Changing a minibinder against a DNA-binding response regulator

The starting design is a 67-residue minibinder of three helices, the first two of which lie against its target, a DNA-binding response regulator. All structures and binding effects described here are computed, and none has been measured.

Target sequence: MIKVLIVDDQTLIRDGLSSLLSFRKEVEVVGTAENGLSAIKASLELKPDIILMDIRMPVMDGITALKKIKEKQDNIRVIMLTTFDDQDYIVKSLKAGAEGYLLKDIPIENLVRALQQVSGGTFQATEAVVTRLASILERKQPEKIDTSALDIIKECYEKLSEREKKIFEYLGRGMTNKEIAKKMDLTEGTIKNYMTNILASFDKRDRTQLALLAYKLGYG

Starting binder: SSSSSSFFSSISERLLLFLLSLAPNTGKVKFDEVREFMRLIDSADEDDEEAQAKMAKIIAKVKRRAQ

Structure prediction before any mutation:
């Protein structure tokens, strides 16, 4: 049973998450806090396994609280909860030792799965968070396509299996793993495994950069 | 390091985004690996080829685990 401390300055969020998680036998909500300072005090008293930590809070923000908690109780895992407006804080949170980065609107079943995976030592970031990060960074630093890089990408594409080529093309059309799986009559798990291999083949590209490259170069 | 645009060199950004993209796609990224990756970004100059090689090595390790 995973002991969770919920930290958010909005009463509706604290009470809502507490209520939803109270129906899950995998999780025990041991307390709540409304700011970073209260979170530090509660973490020392309640010794949770995982803290769900909001970023923007009055009195003390979540990143400051994360740093202070990690300085004293580095065994406590911290998952940051974010909105689309918090992207400047993602890198700071990762540097401070956050074990996950999730959107506040995450479905409860996915939140419970993320808690279980972080308890097992696995870093959690949803595909939606990663995609948004990539799009924001691209706007700040527009991609420059080198002619020699294009030749390397074309060579990597030609080495893909026929199934991998098809998945890469669908990725370039902006399709999700679920949509690709349905289109190809495969499971989402199978598509996820193919995606891992495709990303490995392109070594220097993430999923979002790969999708954008496929789109720009006309493979989609 | 600066607090805004220069924190994300294009190479370090691409490596970070690549590592983060492996988390939802594989479920095999350990948070200790992310922590080491962030330490390398924080301690390295923009052109630090040794730090970039260590980052790539972490990514290669995750890819091997996921195959």
């Amino acid at each position: 049973m995973i002991k969770v401390l919920i930290v958010d300055d909005q009463t509706l969020i604290r009470d809502g998450l507490s209520s939803l998680l109270s129906f899950r036998k995998e999780v025990e909500v041991v307390g709540t806090a409304e700011n970073g300072l209260s979170a530090i005090k509660a973490s020392l008293e309640l010794k949770p396994d995982i803290i769900l930590m909001d970023i923007r809070m009055p009195v003390m923000d979540g990143i400051t609280a994360l740093k202070k908690i990690k300085e004293k109780q580095d065994n406590i895992r911290v998952i940051m909860l974010t909105t689309f407006d918090d992207q400047d804080y993602i890198v700071k949170s990762l540097k401070a030792g956050a074990e996950g980065y999730l959107l506040k609107d995450i479905p409860i079943e996915n939140l419970v799965r993320a808690l279980q995976q972080v308890s097992g030592g696995t870093f959690q970031a949803t595909e939606a968070v990663v995609t948004r990060l990539a799009s924001i960074l691209e706007r700040k630093q527009p991609e420059k396509i080198d002619t020699s890089a294009l030749d390397i990408i074309k060579e990597c594409y030609e080495k893909l299996s026929e199934r991998e080529k098809k998945i890469f093309e669908y990725l370039g059309r902006g399709m999700t793993n679920k949509e690709i799986a349905k289109k190809m009559d495969l499971t989402e798990g199978t598509i996820k495994n193919y995606m891992t291999n495709i990303l490995a083949s392109f070594d220097k590209r993430d999923r979002t950069q790969l999708a954008l490259l496929a789109y720009k170069l006309g493979y989609g | 390091s600066s607090s805004s645009s220069s924190f994300f060199s294009s190479i370090s950004e691409r490596l970070l985004l690549f590592l983060l993209s492996l988390a939802p796609n594989t479920g095999k990224v350990k948070f200790d690996e992310v922590r080491e990756f962030m330490r390398l970004i924080d301690s390295a100059d923009e052109d630090d080829e040794e730090a970039q090689a260590k980052m790539a090595k972490i990514i290669a390790k995750v890819k091997r685990r996921a195959q």

Along the binder's first helix, Phe7 and Phe8 rest on target Val91, while Glu13, Leu17 and Leu20 cover a hydrophobic patch of target Leu94, Phe123, Leu133, Ala134 and Leu137. Binder Val29, in the following loop, and Phe31, opening the second helix, form backbone hydrogen bonds with target Phe123 and Gly121, respectively. Further along, binder Arg35 and Asp42 make salt bridges to target Glu99 and Lys95. Each design below mutates the working design, the best binder so far.

The first design is Ser21Leu/Lys63His/Ala66Leu. Ser21, in the first helix, grazes target Val130, and the two third-helix residues have no steady contact. Under these mutations, predicted affinity moves downward. The variant cannot be placed reliably on the target, so the cause is unclear, and the starting design stays.

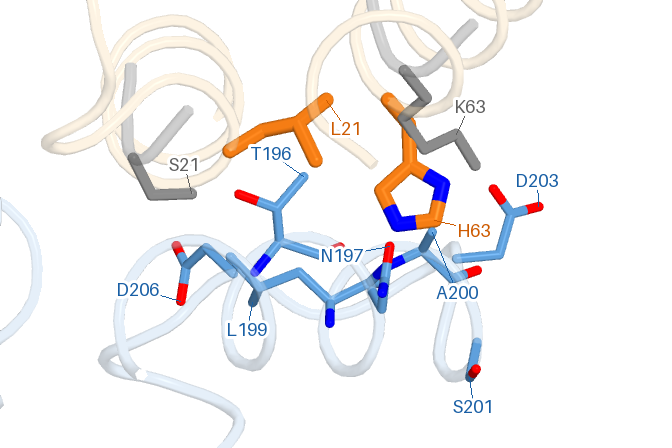
Lys63His and Ser21Leu are overlaid on the earlier pose near target Leu199, Asp203 and Asp206, with old side chains gray, new ones orange and target residues blue. Only one of the repeated predictions is pictured each time, with dashes for its possible hydrogen bonds; the text counts only contacts that most of the models share.

Ser9Thr/Pro24Tyr/Val29Arg/Phe31Leu changes a noncontacting serine, the first-helix proline against target Glu127, and both backbone-bonded residues. With this set, the binder is expected to bind less avidly, and it is dropped. No dependable pose emerges to show which mutation is responsible.

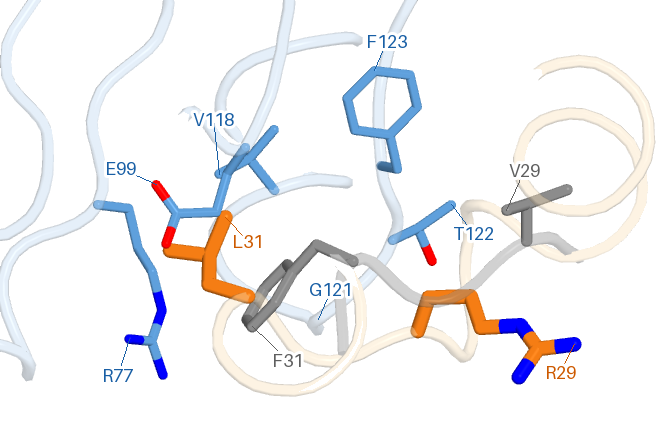
Phe31Leu and Val29Arg are overlaid on the earlier pose near target Arg77, Glu99 and Phe123.

Arg14Asn/Leu22Arg/Pro24Asn/Val29Ile again alters the proline and loop valine, along with Arg14, which brushes target Glu143, and noncontacting Leu22. If these are built in, the target is predicted to find the binder a looser partner. The pose is too uncertain to interpret, and nothing is kept.

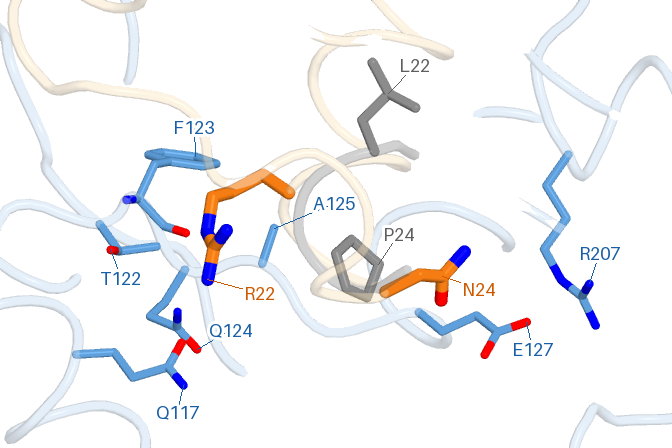
Pro24Asn and Leu22Arg are overlaid on the earlier pose near target Phe123, Glu127 and Arg207.

Glu13Lys/Ser21Ile/Lys30Leu/Val34Ala reverses a charge beside target Leu137, changes two lightly contacting residues, and shortens the second-helix valine on target Phe123. In this variant, modelled recognition of the target is poorer, and it is set aside. Alanine may leave the aromatic ring less covered, though there is no trustworthy pose to check.

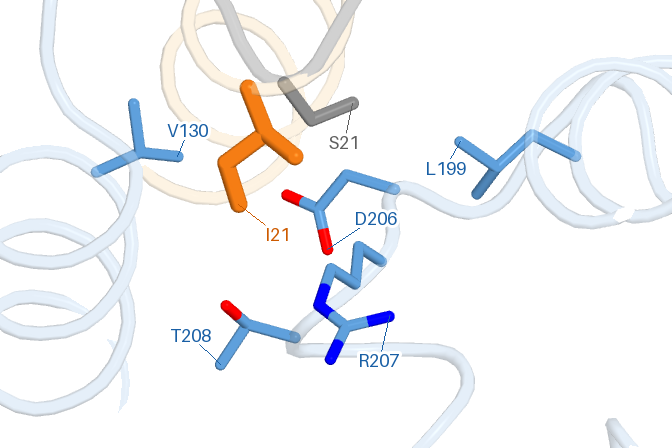
Ser21Ile is overlaid on the earlier pose near target Val130, Asp206 and Arg207.

Phe8Val/Gly27Lys replaces a ring on target Val91 and a loop glycine that skims target Thr122. Under this pair, computed affinity falls, so the starting design stands. Lost hydrophobic surface or a loop that needs glycine's flexibility could explain it, but the placement is unresolved.

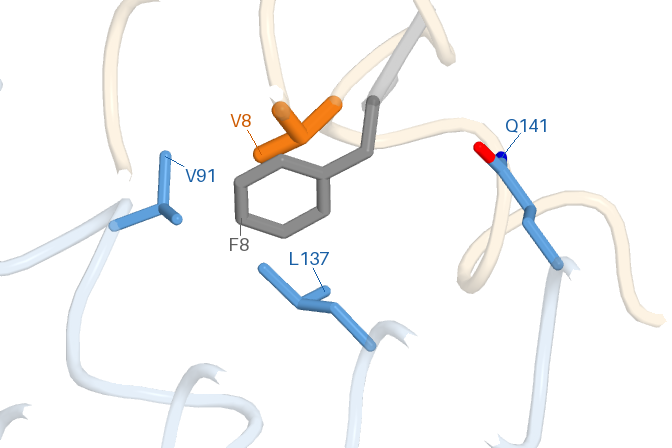
Phe8Val is overlaid on the earlier pose near target Val91, Leu137 and Gln141.

Leu17Val/Lys30Arg changes the leucine on target Leu133, Ala134 and Leu137, and the loop lysine lightly touching target Gly121 to Phe123. With both, the binder is predicted to bind more avidly, and this becomes the working design. Both residues keep their neighbours, while the binder shifts and its Leu20 gains target Val130. The shorter valine may let the helix settle differently, although neither mutation is tested alone.

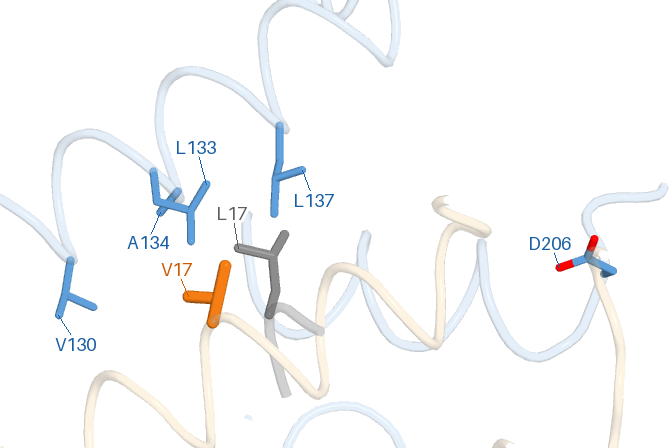
Leu17Val is shown with target Val130, Leu133, Ala134 and Leu137.

Glu13Trp/Ala23Lys enlarges two first-helix residues, one lying on target Leu137 and the other just reaching target Phe123 and Ala125. If these go in, the target is expected to find a far looser partner, and both are discarded. Crowding is plausible, but no reliable pose confirms it.

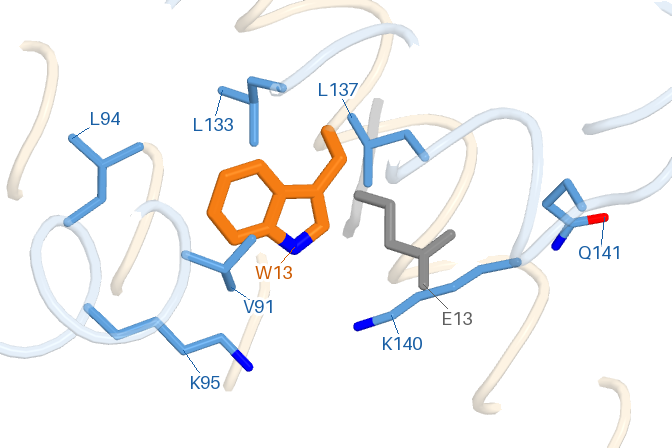
Glu13Trp is shown with target Val91, Leu94, Leu133 and Leu137.

Leu20Phe/Gly27Ile alters the leucine among target Leu94, Phe123 and Val130, and the glycine near target Gln117 and Thr122. In this variant, predicted recognition is far poorer, and it is dropped. Without a credible pose, I can only suggest that the ring is too bulky or that the loop prefers glycine, whose replacement has now accompanied two losses.

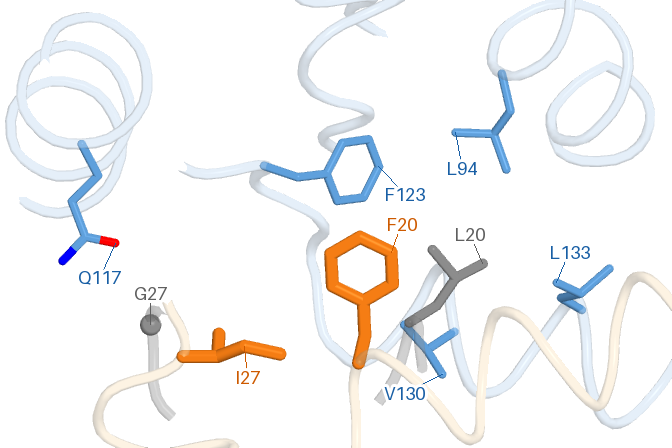
Leu20Phe and Gly27Ile are overlaid on the earlier pose near target Leu94, Gln117, Phe123 and Val130.

Arg14Lys/Val29Gln changes an arginine now close to the like charge of target Lys216, and the valine bonded to the backbone of target Phe123. Under these mutations, predicted affinity drops steeply, and neither is kept. The pose is uncertain, and the old contacts offer little explanation, since lysine keeps the charge and glutamine could make the same backbone bond.

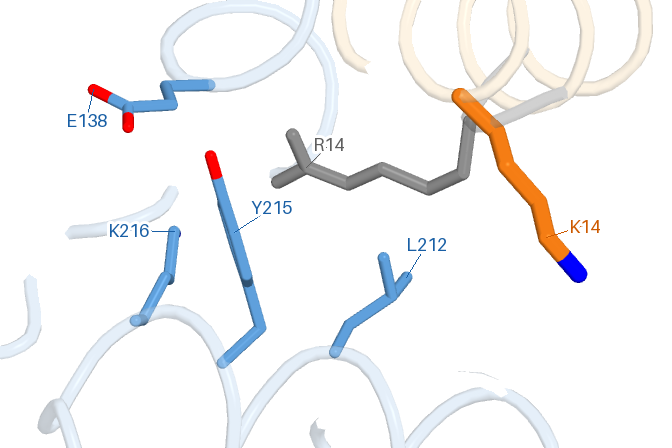
Arg14Lys is overlaid on the earlier pose near target Glu138, Tyr215 and Lys216.

Phe31Ile comes alone, replacing the ring that lies against target Arg77, Glu99, Gly121 and Phe123. With it, the binder is expected to bind more avidly, and the mutation is carried forward. In a shifted pose, isoleucine keeps those contacts and the backbone bond, and adds target Val118 and Thr122. Its compact, branched shape probably fits this site better than a flat ring.

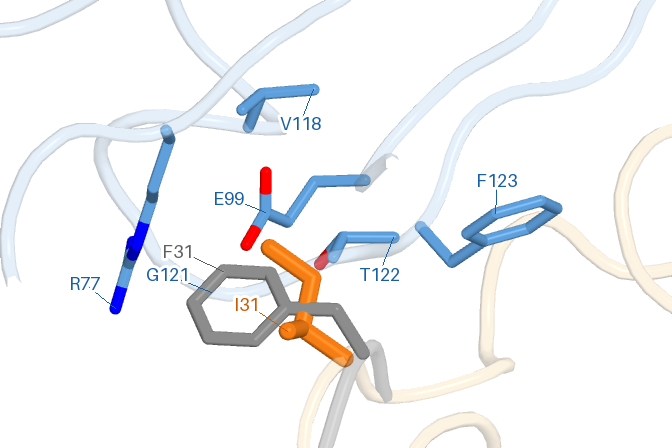
Phe31Ile is shown with target Val118, Gly121, Thr122 and Phe123, the old binder overlaid on the new pose.

Ser10Arg/Ser12Ala/Pro24Ala lies wholly in the first helix. Ser10 grazes target Glu143, Ser12 has no steady partner, and Pro24 meets target Thr126, Glu127 and Val130. If all three are introduced, the target is predicted to find a tighter partner, so they join the working design. Arg10 makes only glancing contacts, Ala24 keeps target Glu127, and binder Phe18 gains target Tyr215. Alanine favors a helix more than serine or proline does, and more than the tyrosine and asparagine tried at position 24, which may contribute.

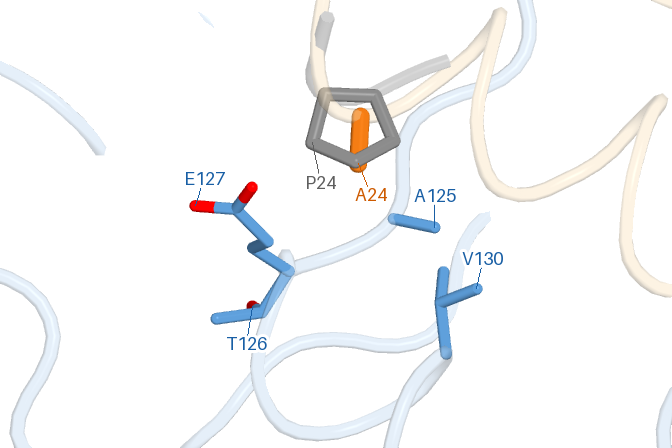
Pro24Ala is shown with target Thr126, Glu127 and Val130, the old binder overlaid.

Arg30Lys/Lys63Arg restores the loop lysine beside target Gly121 to Phe123 and changes a third-helix residue now resting on target Tyr215. In this variant, modelled recognition is about the same, and the working design stays. Arg63 has no steady contact, and as the pose shifts binder Phe18 loses target Leu212 while binder Asp42 settles against target Lys95. Position 30 remains peripheral and seems to accept either basic residue.

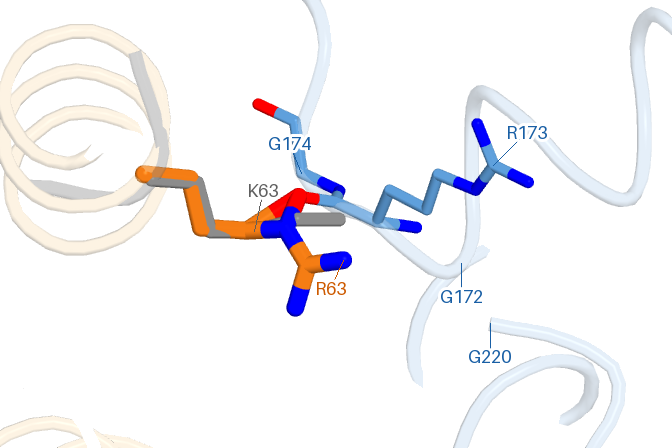
Lys63Arg is shown with target Gly172, Arg173 and Gly174, the old binder overlaid.

Arg10Ser/Asn25Arg/Val29Ala/Arg35His restores Ser10, changes an asparagine brushing target Glu127, trims the loop valine, and replaces an arginine that pairs with target Glu99 but sits near target Lys70 and Arg77. With these, the binder is predicted to bind more avidly, and all four are kept. His35 lies against target Gly97 and Glu99 and hydrogen-bonds to the Gly97 backbone, while Ala29 retains its backbone bond. The pose shifts, binder Arg14 gains a hydrogen bond to target Gln141, and binder Leu16 eases off target Leu94. A mostly neutral histidine may relieve repulsion, but the gain belongs to the set.

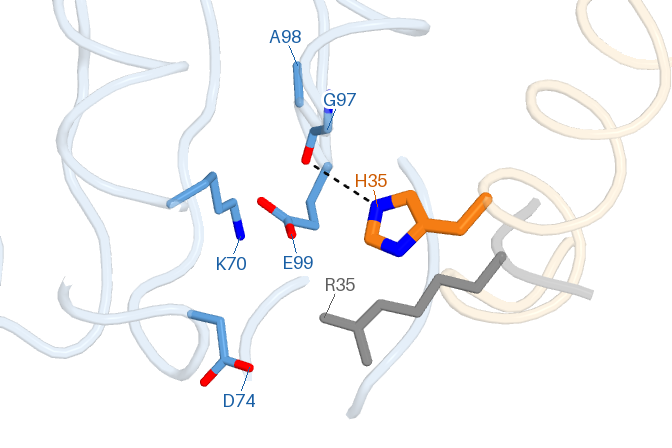
Arg35His is shown with target Lys70, Gly97 and Glu99.

Glu33Asp/Ile41Tyr/Ile59Val changes two noncontacting residues and a second-helix isoleucine that just reaches target Lys95. Under these mutations, computed affinity hardly moves, and they are not retained. Tyr41 leans on target Lys95, but the shifted binder loses the Arg14 hydrogen bond. The extra contact apparently brings no net benefit.

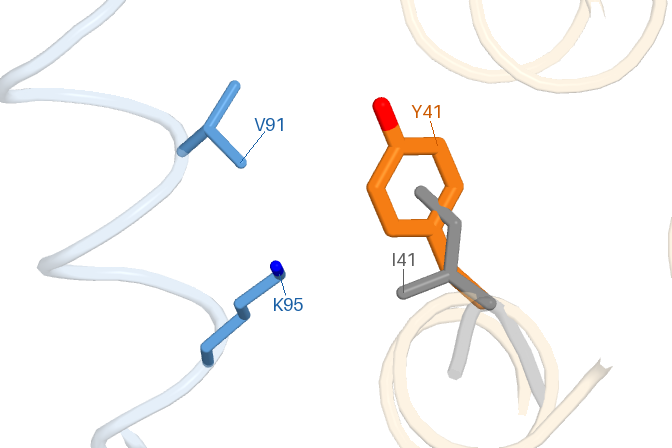
Ile41Tyr is shown with target Val91 and Lys95, the old binder overlaid.

Ser10Gly/Arg14Gln/Leu15Val/Ile31Leu alters two noncontacting first-helix residues, the arginine bonded to target Gln141, and the isoleucine reaching target Val118. With this set, the binder is expected to bind far less avidly, and it is rejected. Gln14 has no steady partner, and Leu31 keeps the backbone bond but loses target Val118. Leucine may fit less well than isoleucine, and glycine and valine may weaken the first helix, but these effects cannot be separated.

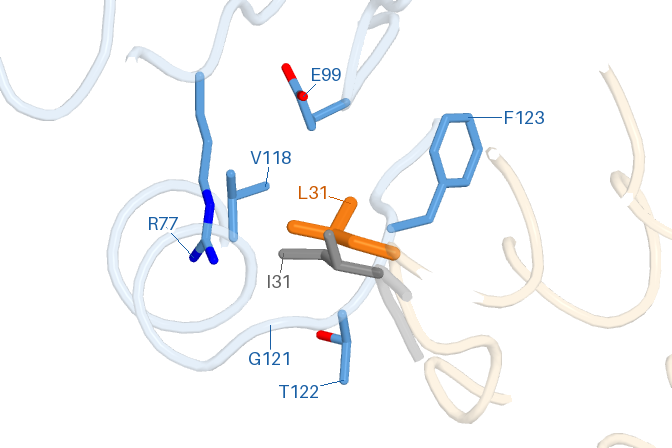
Ile31Leu is shown with target Val118, Gly121 and Phe123, the old binder overlaid.

Phe7Tyr adds a hydroxyl to a first-helix ring that began on target Val91 but now has no steady contact. If it is built in, the target is predicted to find an essentially unchanged partner, and the working design stays. Tyr7 is likewise unengaged. The binder's Arg14 hydrogen bond disappears again, suggesting that it matters little.

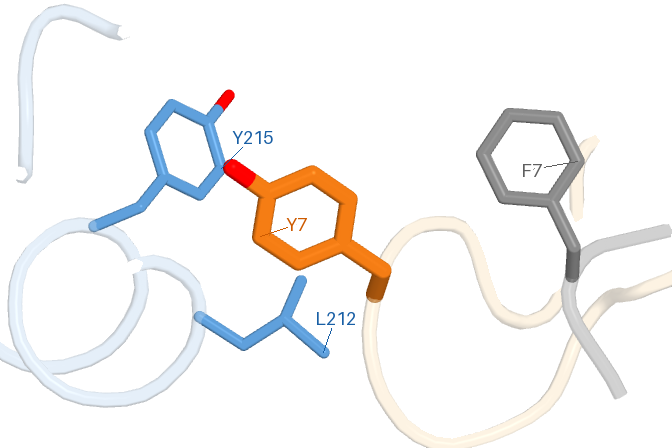
Phe7Tyr is shown with target Leu212 and Tyr215, the old binder overlaid.

Ile11Lys puts a charge at a first-helix position with no regular target partner. In this variant, predicted recognition is intact but no better, so Ile11 stays. The binder shifts, Lys11 lies against target Asp206 and the Arg14 bond is lost. Simply bringing opposite charges together seems insufficient here.

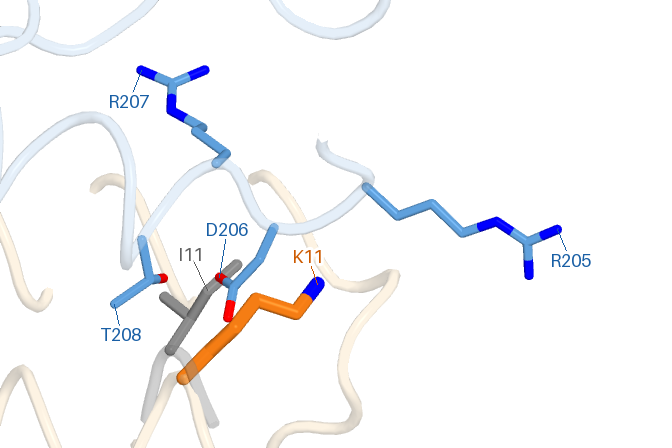
Ile11Lys is shown with target Arg205, Asp206 and Arg207, the old binder overlaid.

Leu16Phe/Ala23Gln/Lys63His changes a leucine skimming target Val91 and Leu94, an alanine grazing target Phe123, and a lysine now clear of the target. Under these mutations, predicted affinity falls sharply, and none is kept. Yet each gains contacts: Phe16 with target Leu94, Gln23 through a hydrogen bond to the target Phe123 backbone, and His63 with target Arg207 and Thr208, hydrogen-bonding to the latter. In the shifted pose binder Leu20 loses target Leu94, so the additions may displace more useful packing.

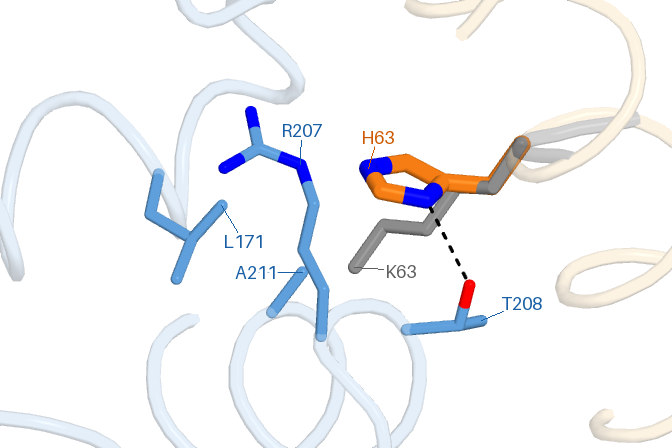
Lys63His is shown with target Arg207, Thr208 and Ala211, the old binder overlaid.

The best design overall carries Ser12Ala/Leu17Val/Pro24Ala/Asn25Arg/Val29Ala/Lys30Arg/Phe31Ile/Arg35His. It is predicted to bind far better than the start, and its interface is modelled with confidence.

Final binder: SSSSSSFFSSIAERLLVFLLSLAARTGKARIDEVHEFMRLIDSADEDDEEAQAKMAKIIAKVKRRAQ

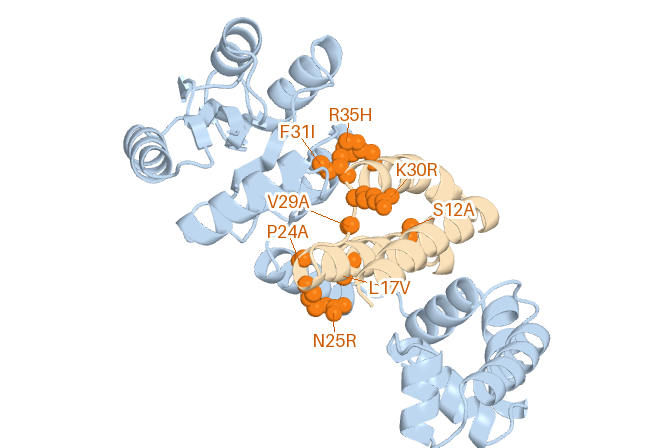
The final complex is shown with the target pale blue, the binder pale orange and side chains that differ from the start as orange spheres.

The predictions favor a binder that covers this target's hydrophobic surface with moderately sized aliphatic side chains: Val17 on target Leu133 and Ala134, Leu20 among target Leu94, Phe123 and Val130, Val34 on target Phe123, and Met38 on target Leu94 and Lys95. Binder Phe18 adds an aromatic contact with target Leu212 and Tyr215. The clearest preference is for isoleucine over phenylalanine at binder position 31, the only gain traced to a single mutation.

Around that core, the favored design keeps the backbone bonds from binder positions 29 and 31 to target Phe123 and Gly121, and the salt bridge from Asp42 to target Lys95. It also has alanine at 24 and 29 and a hydrogen-bonding histidine at 35, although these, like Val17, are supported only in combination. With the same caution, the predictions argue against bulkier residues at binder positions 13, 16, 20, 21, 23 and 29, and against replacing Gly27. Extra contacts at the rim bring no predicted gain in themselves, and are best avoided where they disturb the central packing.